# Mutating a nanobody against a putative pterin-4-alpha-carbinolamine dehydratase

Our target was a putative pterin-4-alpha-carbinolamine dehydratase.

Target sequence: MLPREPFKNIEEIKEELRSKGLRGWRITRGKVRSIVKRYRFKDFVEAVNFIERVKDIAEEMEHHPDICIFNYNNVKVSLTTHDAGGITQWDIELALRIEELYRSIKTSPKP

Starting nanobody, numbered sequentially along the chain: QVQLVETGGGLVQPGGSLRLSCAASGFTFRLSGMGWARQVPGKGLEWVSYIIPFGDAYYQDSVKGRFTISRDNAKSTVYLQMNSLKPEDTAVYYCATNRYNLVTDTPVYSWGQGTQVTVSS

Co-folded model of the target and the binder:
Amino acid sequence: MLPREPFKNIEEIKEELRSKGLRGWRITRGKVRSIVKRYRFKDFVEAVNFIERVKDIAEEMEHHPDICIFNYNNVKVSLTTHDAGGITQWDIELALRIEELYRSIKTSPKP
Amino acid sequence: QVQLVETGGGLVQPGGSLRLSCAASGFTFRLSGMGWARQVPGKGLEWVSYIIPFGDAYYQDSVKGRFTISRDNAKSTVYLQMNSLKPEDTAVYYCATNRYNLVTDTPVYSWGQGTQVTVSS
Repeated sequence: MLPREPFKNIEEIKEELRSKGLRGWRITRGKVRSIVKRYRFKDFVEAVNFIERVKDIAEEMEHHPDICIFNYNNVKVSLTTHDAGGITQWDIELALRIEELYRSIKTSPKP
Repeated sequence: QVQLVETGGGLVQPGGSLRLSCAASGFTFRLSGMGWARQVPGKGLEWVSYIIPFGDAYYQDSVKGRFTISRDNAKSTVYLQMNSLKPEDTAVYYCATNRYNLVTDTPVYSWGQGTQVTVSS
């Protein structure tokens, strides 16, 4: 069971993102902080397919992102734990699974 | 533990066909990319084909139009249909998947034991 206590400050969140290899995630300002990343795809179909796989992850974890498509081939993912008032380990775990999915789409399996 | 088990290899005449299968377990198949590589005698290991979770397929130039990769998520199985086989396709064919290491930003491949394909008169 992952802890639901939010991270105390931005520095803890930065270190967690760095130590887990979560590159390109931005921490929002404000009282209730989120981590956010933008993904680009070749077309709208690929962006929708990505969201459908993220749905599968989110349903399995029972932890859900804010997610939108914009500019037809871009997906913005925003993660926070609303009832905890900030970013928790649940948000980090969801980010990790989304990143692994993205890499499985983008990475050529060349030796 | 990731397990990949290839079947379907054998001896076939030039121009013939074979279908390779790879049964996968120990990871979330529907979220993973899958591929085939081959060990050609005297040439080392080369990628043949891969298929991403969305079903888009990619091929090395020498097999385009002759080979088709596909996946069946319900069976956790990836296939390689090989048509118009040539003697230069003779190799041990390996099924592969990768688990990306986000910390080191590198792919980490898992491989099957391989299946021999021999194309000879």

Every structure and outcome here was computed rather than measured, with each effect drawn from a comparison of predicted interfaces.

## N98S

We began with N98S in CDR3, and its expected effect on affinity was nil. The asparagine had only grazed target T107, and serine found no lasting partner. Binder L31 also lost its backbone hydrogen bond to target S104, at no apparent cost. The starting design remained our reference, the best so far.

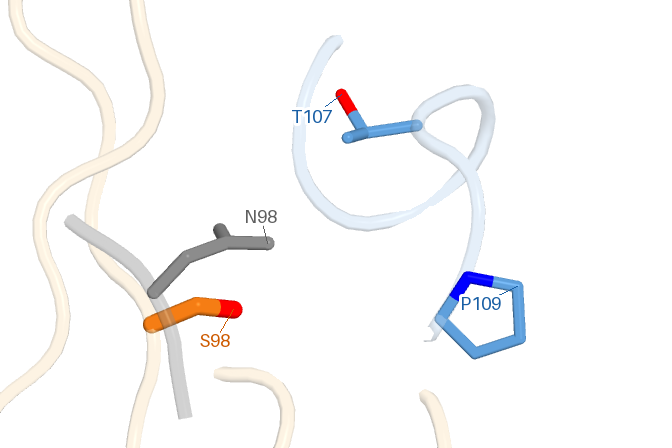
N98S beside target T107 and P109, with the old side chain gray, the new one orange and target residues blue. Only one of the repeated predictions is pictured each time, with dashes for its possible hydrogen bonds; some don't hold up in repeat predictions, and the text doesn't count them.

## D105G

With D105G, also in CDR3, predicted engagement of the target waned. The aspartate had rested against target R23 and formed a salt bridge with target R103, a natural fit for an acid between arginines. Glycine kept neither contact, so we kept D105.

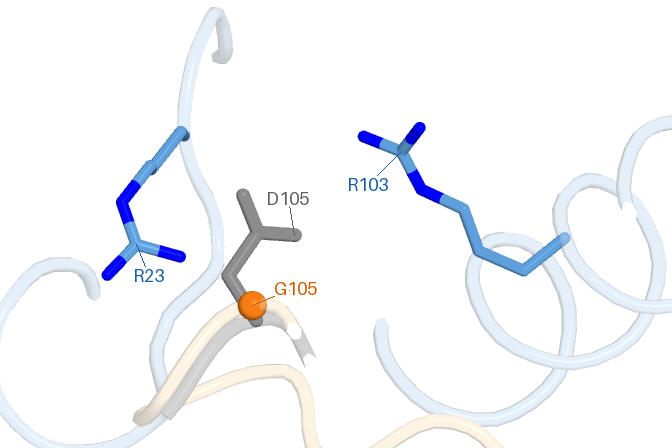
D105G with target R23 and R103.

## G33A

G33A, in CDR1, was predicted to match the reference. Glycine had brushed target S104, whereas alanine met target P109. Binder N98 also gained P109, and binder Y109 and W111 reached target P111, but framework W47 lost both prolines. The gains and losses may have cancelled, and G33 stayed.

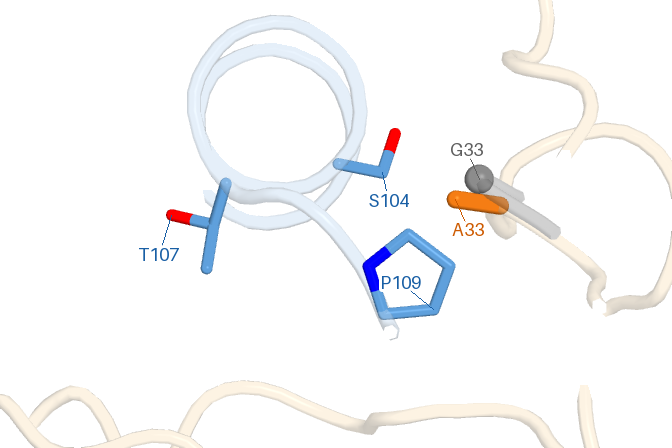
G33A with target S104, T107 and P109.

## D105S

For D105S, predicted affinity was compromised. Serine hydrogen-bonded to target R23 but could not replace the salt bridge to target R103. Taken with the glycine mutant, this suggested that a small neutral residue was a poor substitute for the acid, which we retained.

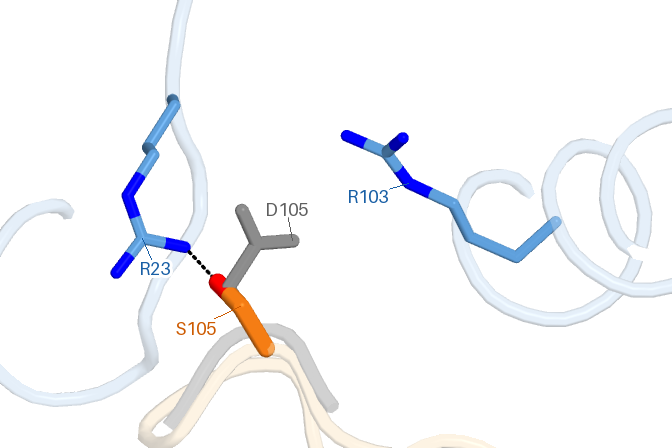
D105S next to target R23 and R103.

## Y109M

From Y109M in CDR3, no effect on affinity was expected. Tyrosine's hydrogen bond to the backbone of target K110 vanished, and methionine made no regular contact. Binder N98 picked up target T107 and P109, perhaps compensating, while binder P53 lost target S104. The reference stood.

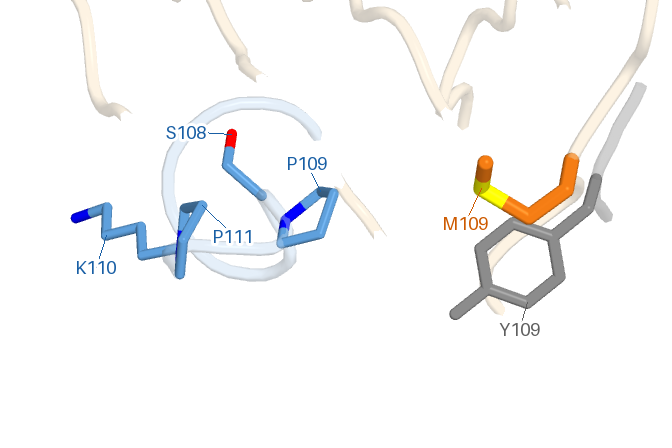
Y109M with target S108, P109, K110 and P111.

## Y100K

Modelled engagement fell sharply with Y100K in CDR3. The tyrosine had lain against target R103 and T107, and with lysine the complex could not be placed reliably. Trading a broad ring for a positive charge near an arginine was a plausible cause. We kept Y100.

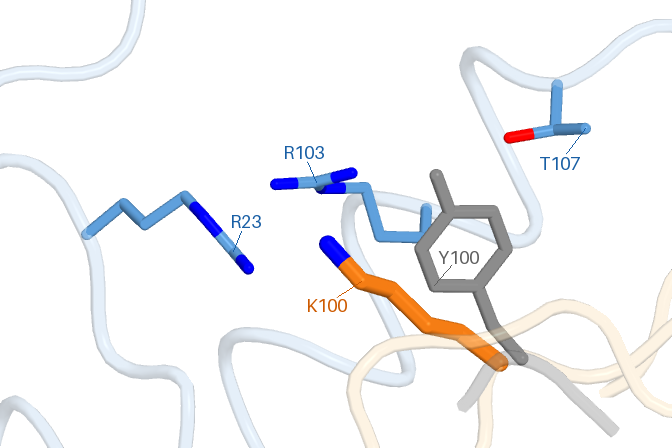
Y100K, overlaid on the earlier design's pose, with target R23, R103 and T107.

## R30W

R30W, in CDR1, came out level with the reference in the predictions. Arginine's salt bridge to target D56 gave way to tryptophan leaning on target D56 and I57. Surface contact apparently served as well as charge pairing, and we stayed with R30.

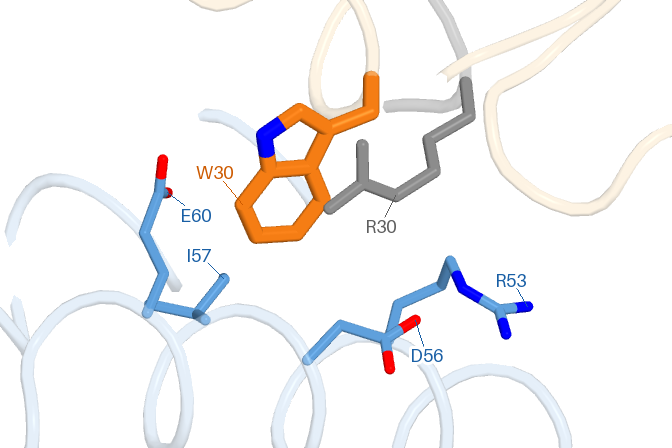
R30W with target R53, D56, I57 and E60.

## I52H

Predicted affinity was essentially unaltered by I52H in CDR2. Both residues only skimmed target S104 and I105. Binder R30 lost its salt bridge, binder F54 lost target E46, and binder L102 lost target E100, yet none of this showed in the outcome. I52 remained.

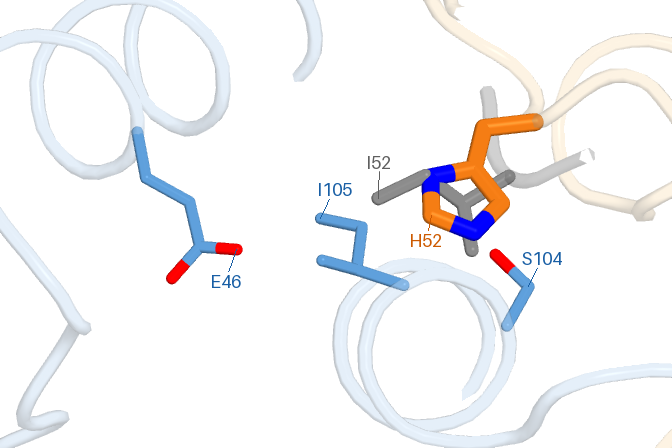
I52H with target E46, S104 and I105.

## V103I

The computed effect of V103I, in CDR3, was neutral. Like valine, isoleucine sat against target K20 and made a backbone hydrogen bond to target R23. The extra carbon brought no new partner, and the reference was unchanged.

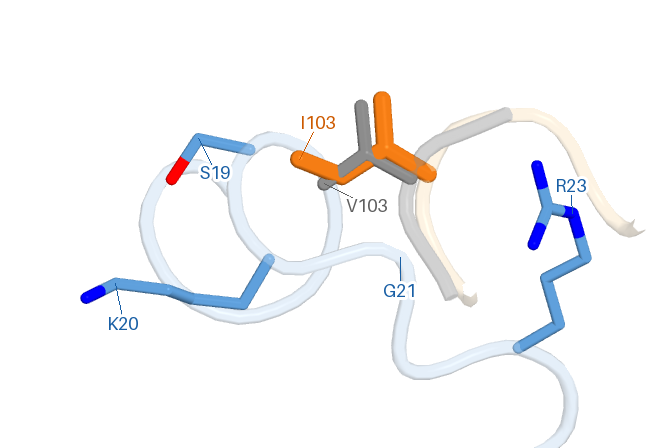
V103I with target S19, K20, G21 and R23.

## Y58V

With Y58V in CDR2, predicted engagement intensified greatly. Tyrosine had held no consistent contact, but valine settled against target P111, which binder W47 also touched. A compact, nonpolar side chain probably suited that proline ring better. This mutant became the reference.

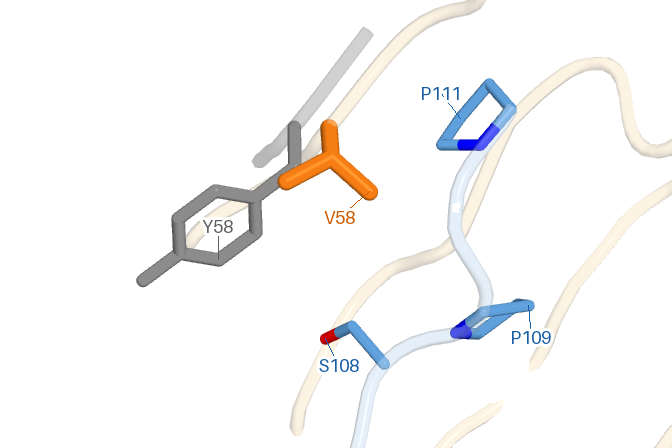
Y58V with target S108, P109 and P111.

## L102P

L102P, in CDR3, was a large predicted regression from the new reference. Leucine had nestled among target G21, L96, E99 and E100, with a backbone hydrogen bond to target R23. The mutant gave no trustworthy binding arrangement. Proline is shorter and constrains the backbone, and either property could have spoiled the fit. We kept L102.

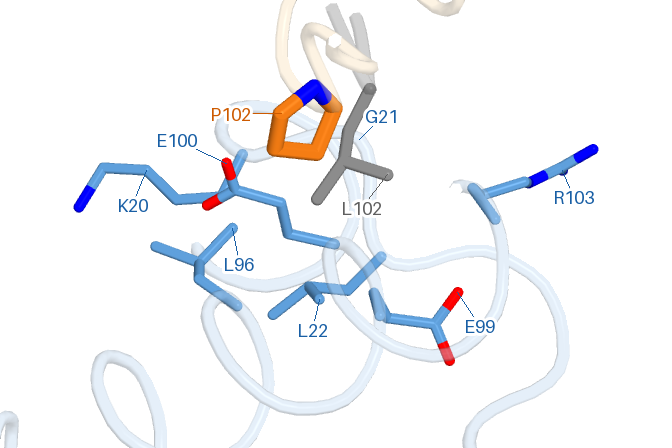
L102P with target K20, G21, L22, L96, E99, E100 and R103.

## L31N

Predicted affinity improved with L31N in CDR1. Leucine had leaned on target R53 and I57. Asparagine instead hydrogen-bonded to R53 and touched target L101, while keeping the backbone bond to target S104. A polar partner for that arginine seemed to help, even though binder R30 now lay near its like charge. We carried L31N forward alongside Y58V.

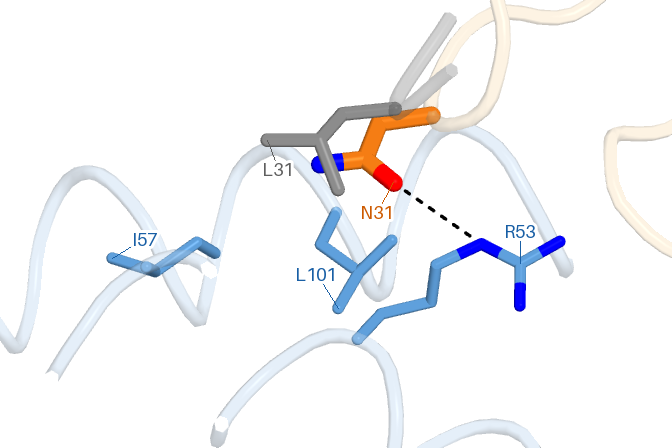
L31N with target R53, I57 and L101.

## R99K

The expected effect of R99K, in CDR3, was beneficial. Neither arginine nor lysine made sustained contact with the target, so the contacts did not explain the gain. An influence on loop shape was only a possibility. R99K joined the reference.

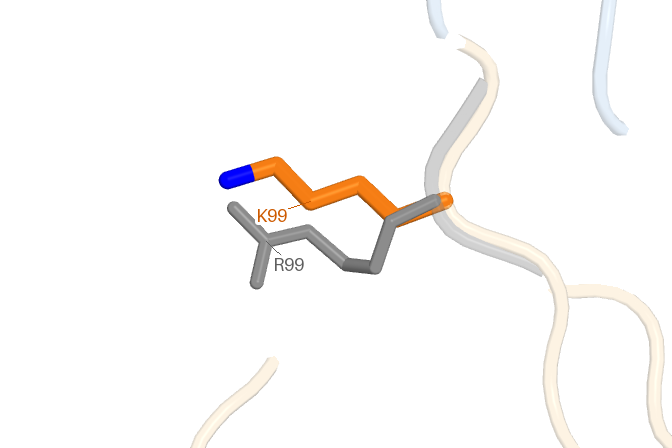
R99K, with no target residue near enough to be drawn.

## P53R

Computed engagement dropped steeply with P53R in CDR2. Proline had fitted against target S104 and I105, and with arginine no dependable complex emerged. A long, charged side chain may have been too much for that spot, or the loop may have needed proline's rigidity. P53 stayed.

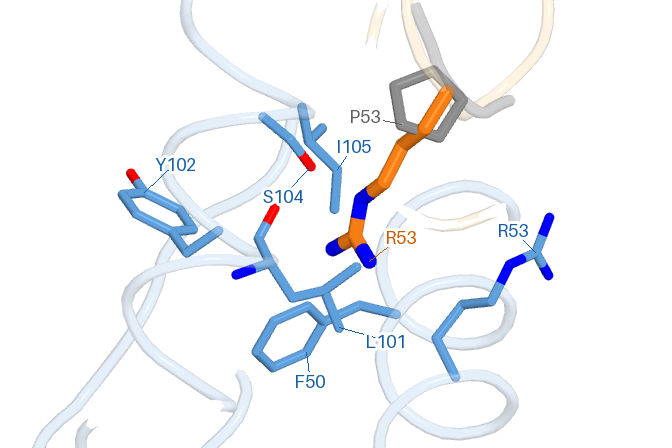
P53R, overlaid on the earlier design's pose, with target F50, R53, L101, Y102, S104 and I105.

## L102F

L102F was predicted to fall far below the reference. Phenylalanine still touched target G21, E99 and E100 and added target R103, but lost target L96 and the backbone bond to target R23. Binder Y100 also lost target T107, while binder N31 added contact with target R53. The ring presumably could not sit as leucine had, and we left it behind.

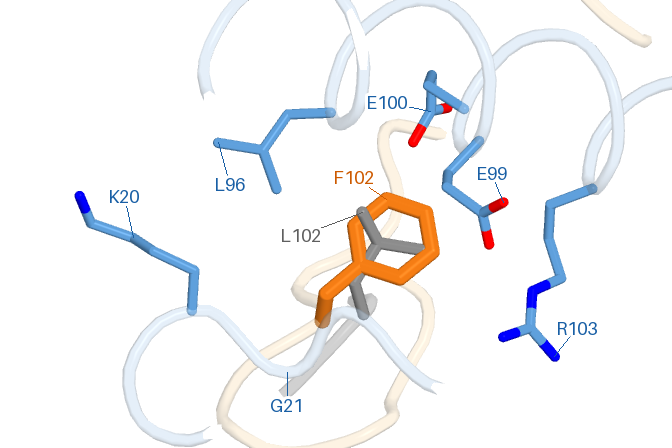
L102F with target K20, G21, L96, E99, E100 and R103.

## F54A

Predicted affinity was severely compromised by F54A in CDR2. Phenylalanine had covered target E46, N49, F50, R53 and I105, and alanine held none of them. The salt bridge from binder D56 to target K42 went too. The ring appeared to anchor this loop, and we retained it.

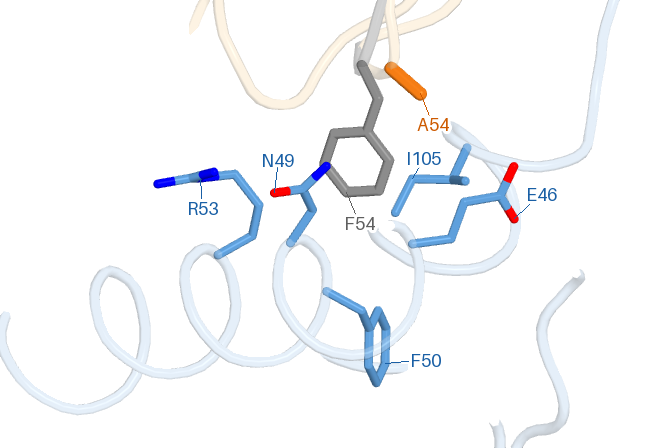
F54A with target E46, N49, F50, R53 and I105.

## S32L

The modelled effect of S32L, in CDR1, was strongly detrimental. Serine and leucine alike made only glancing contact with target S104, and binder Y100 even gained a hydrogen bond to target R103. The contacts left this loss unexplained, though the added bulk might have disturbed the loop. We kept S32.

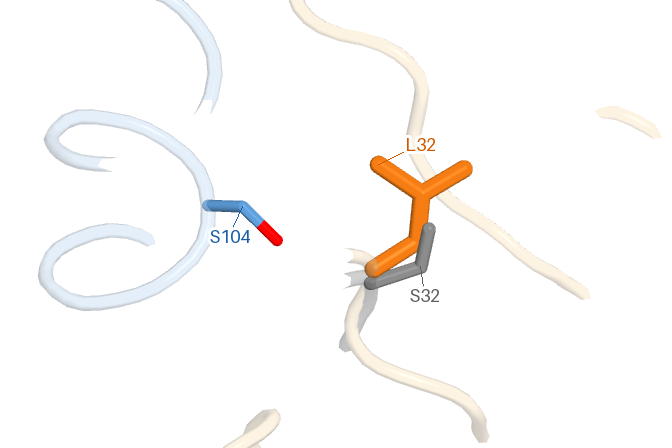
S32L with target S104.

## L102S

With L102S, predicted engagement waned dramatically. Serine kept the backbone bond to target R23 and hydrogen-bonded to the backbone of target K20, but gave up leucine's packing, and binder Y100 lost target T107. With proline and phenylalanine also failing, this site seemed to need leucine's shape as well as its nonpolar character. The reference held.

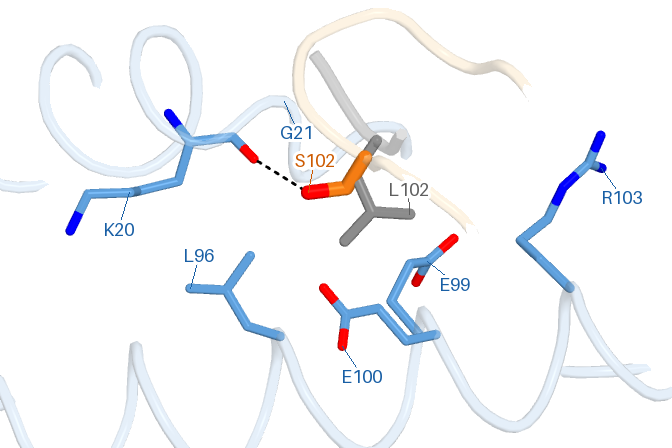
L102S with target K20, G21, L96, E99, E100 and R103.

## The resulting design

The best design overall was L31N+Y58V+R99K, predicted to bind far better than the start, with a confidently modelled interface.

Final sequence: QVQLVETGGGLVQPGGSLRLSCAASGFTFRNSGMGWARQVPGKGLEWVSYIIPFGDAVYQDSVKGRFTISRDNAKSTVYLQMNSLKPEDTAVYYCATNKYNLVTDTPVYSWGQGTQVTVSS

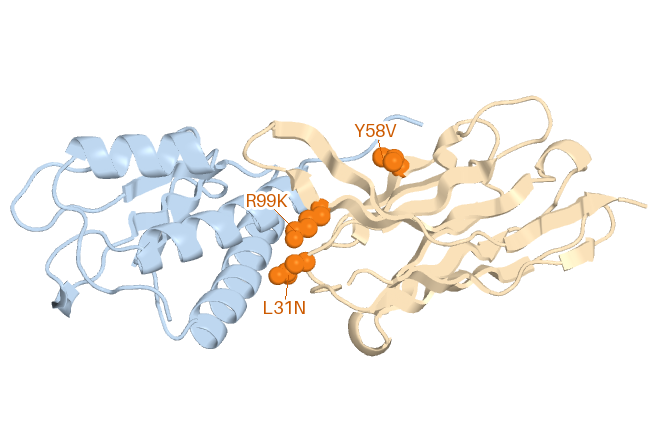
The whole final complex, with the target pale blue, the binder pale orange and the side chains that differ from the start as orange spheres.

## What this target wants

So what did the predictions favor? They favored well-fitted nonpolar and aromatic side chains at the binder's main anchors: F54 over the patch around target F50 and I105, P53 against target S104 and I105, Y100 along target R103 and T107, and L102 reaching target L96.

Around these, they preferred a compact valine at binder position 58 for target P111, and a hydrogen-bonding asparagine at 31 for target R53. Aspartate at binder 105 beat glycine and serine beside target R23, although its salt bridge to R103 was absent from the final model. Lysine at binder 99 helped for reasons the contacts did not reveal.

The predictions argued against a positive charge at binder 53 or 100, shrinking F54, enlarging S32, and swapping L102 for something smaller or aromatic. Binder positions 30, 33, 52, 98, 103 and 109 tolerated the substitution tried at each, but offered no predicted gain.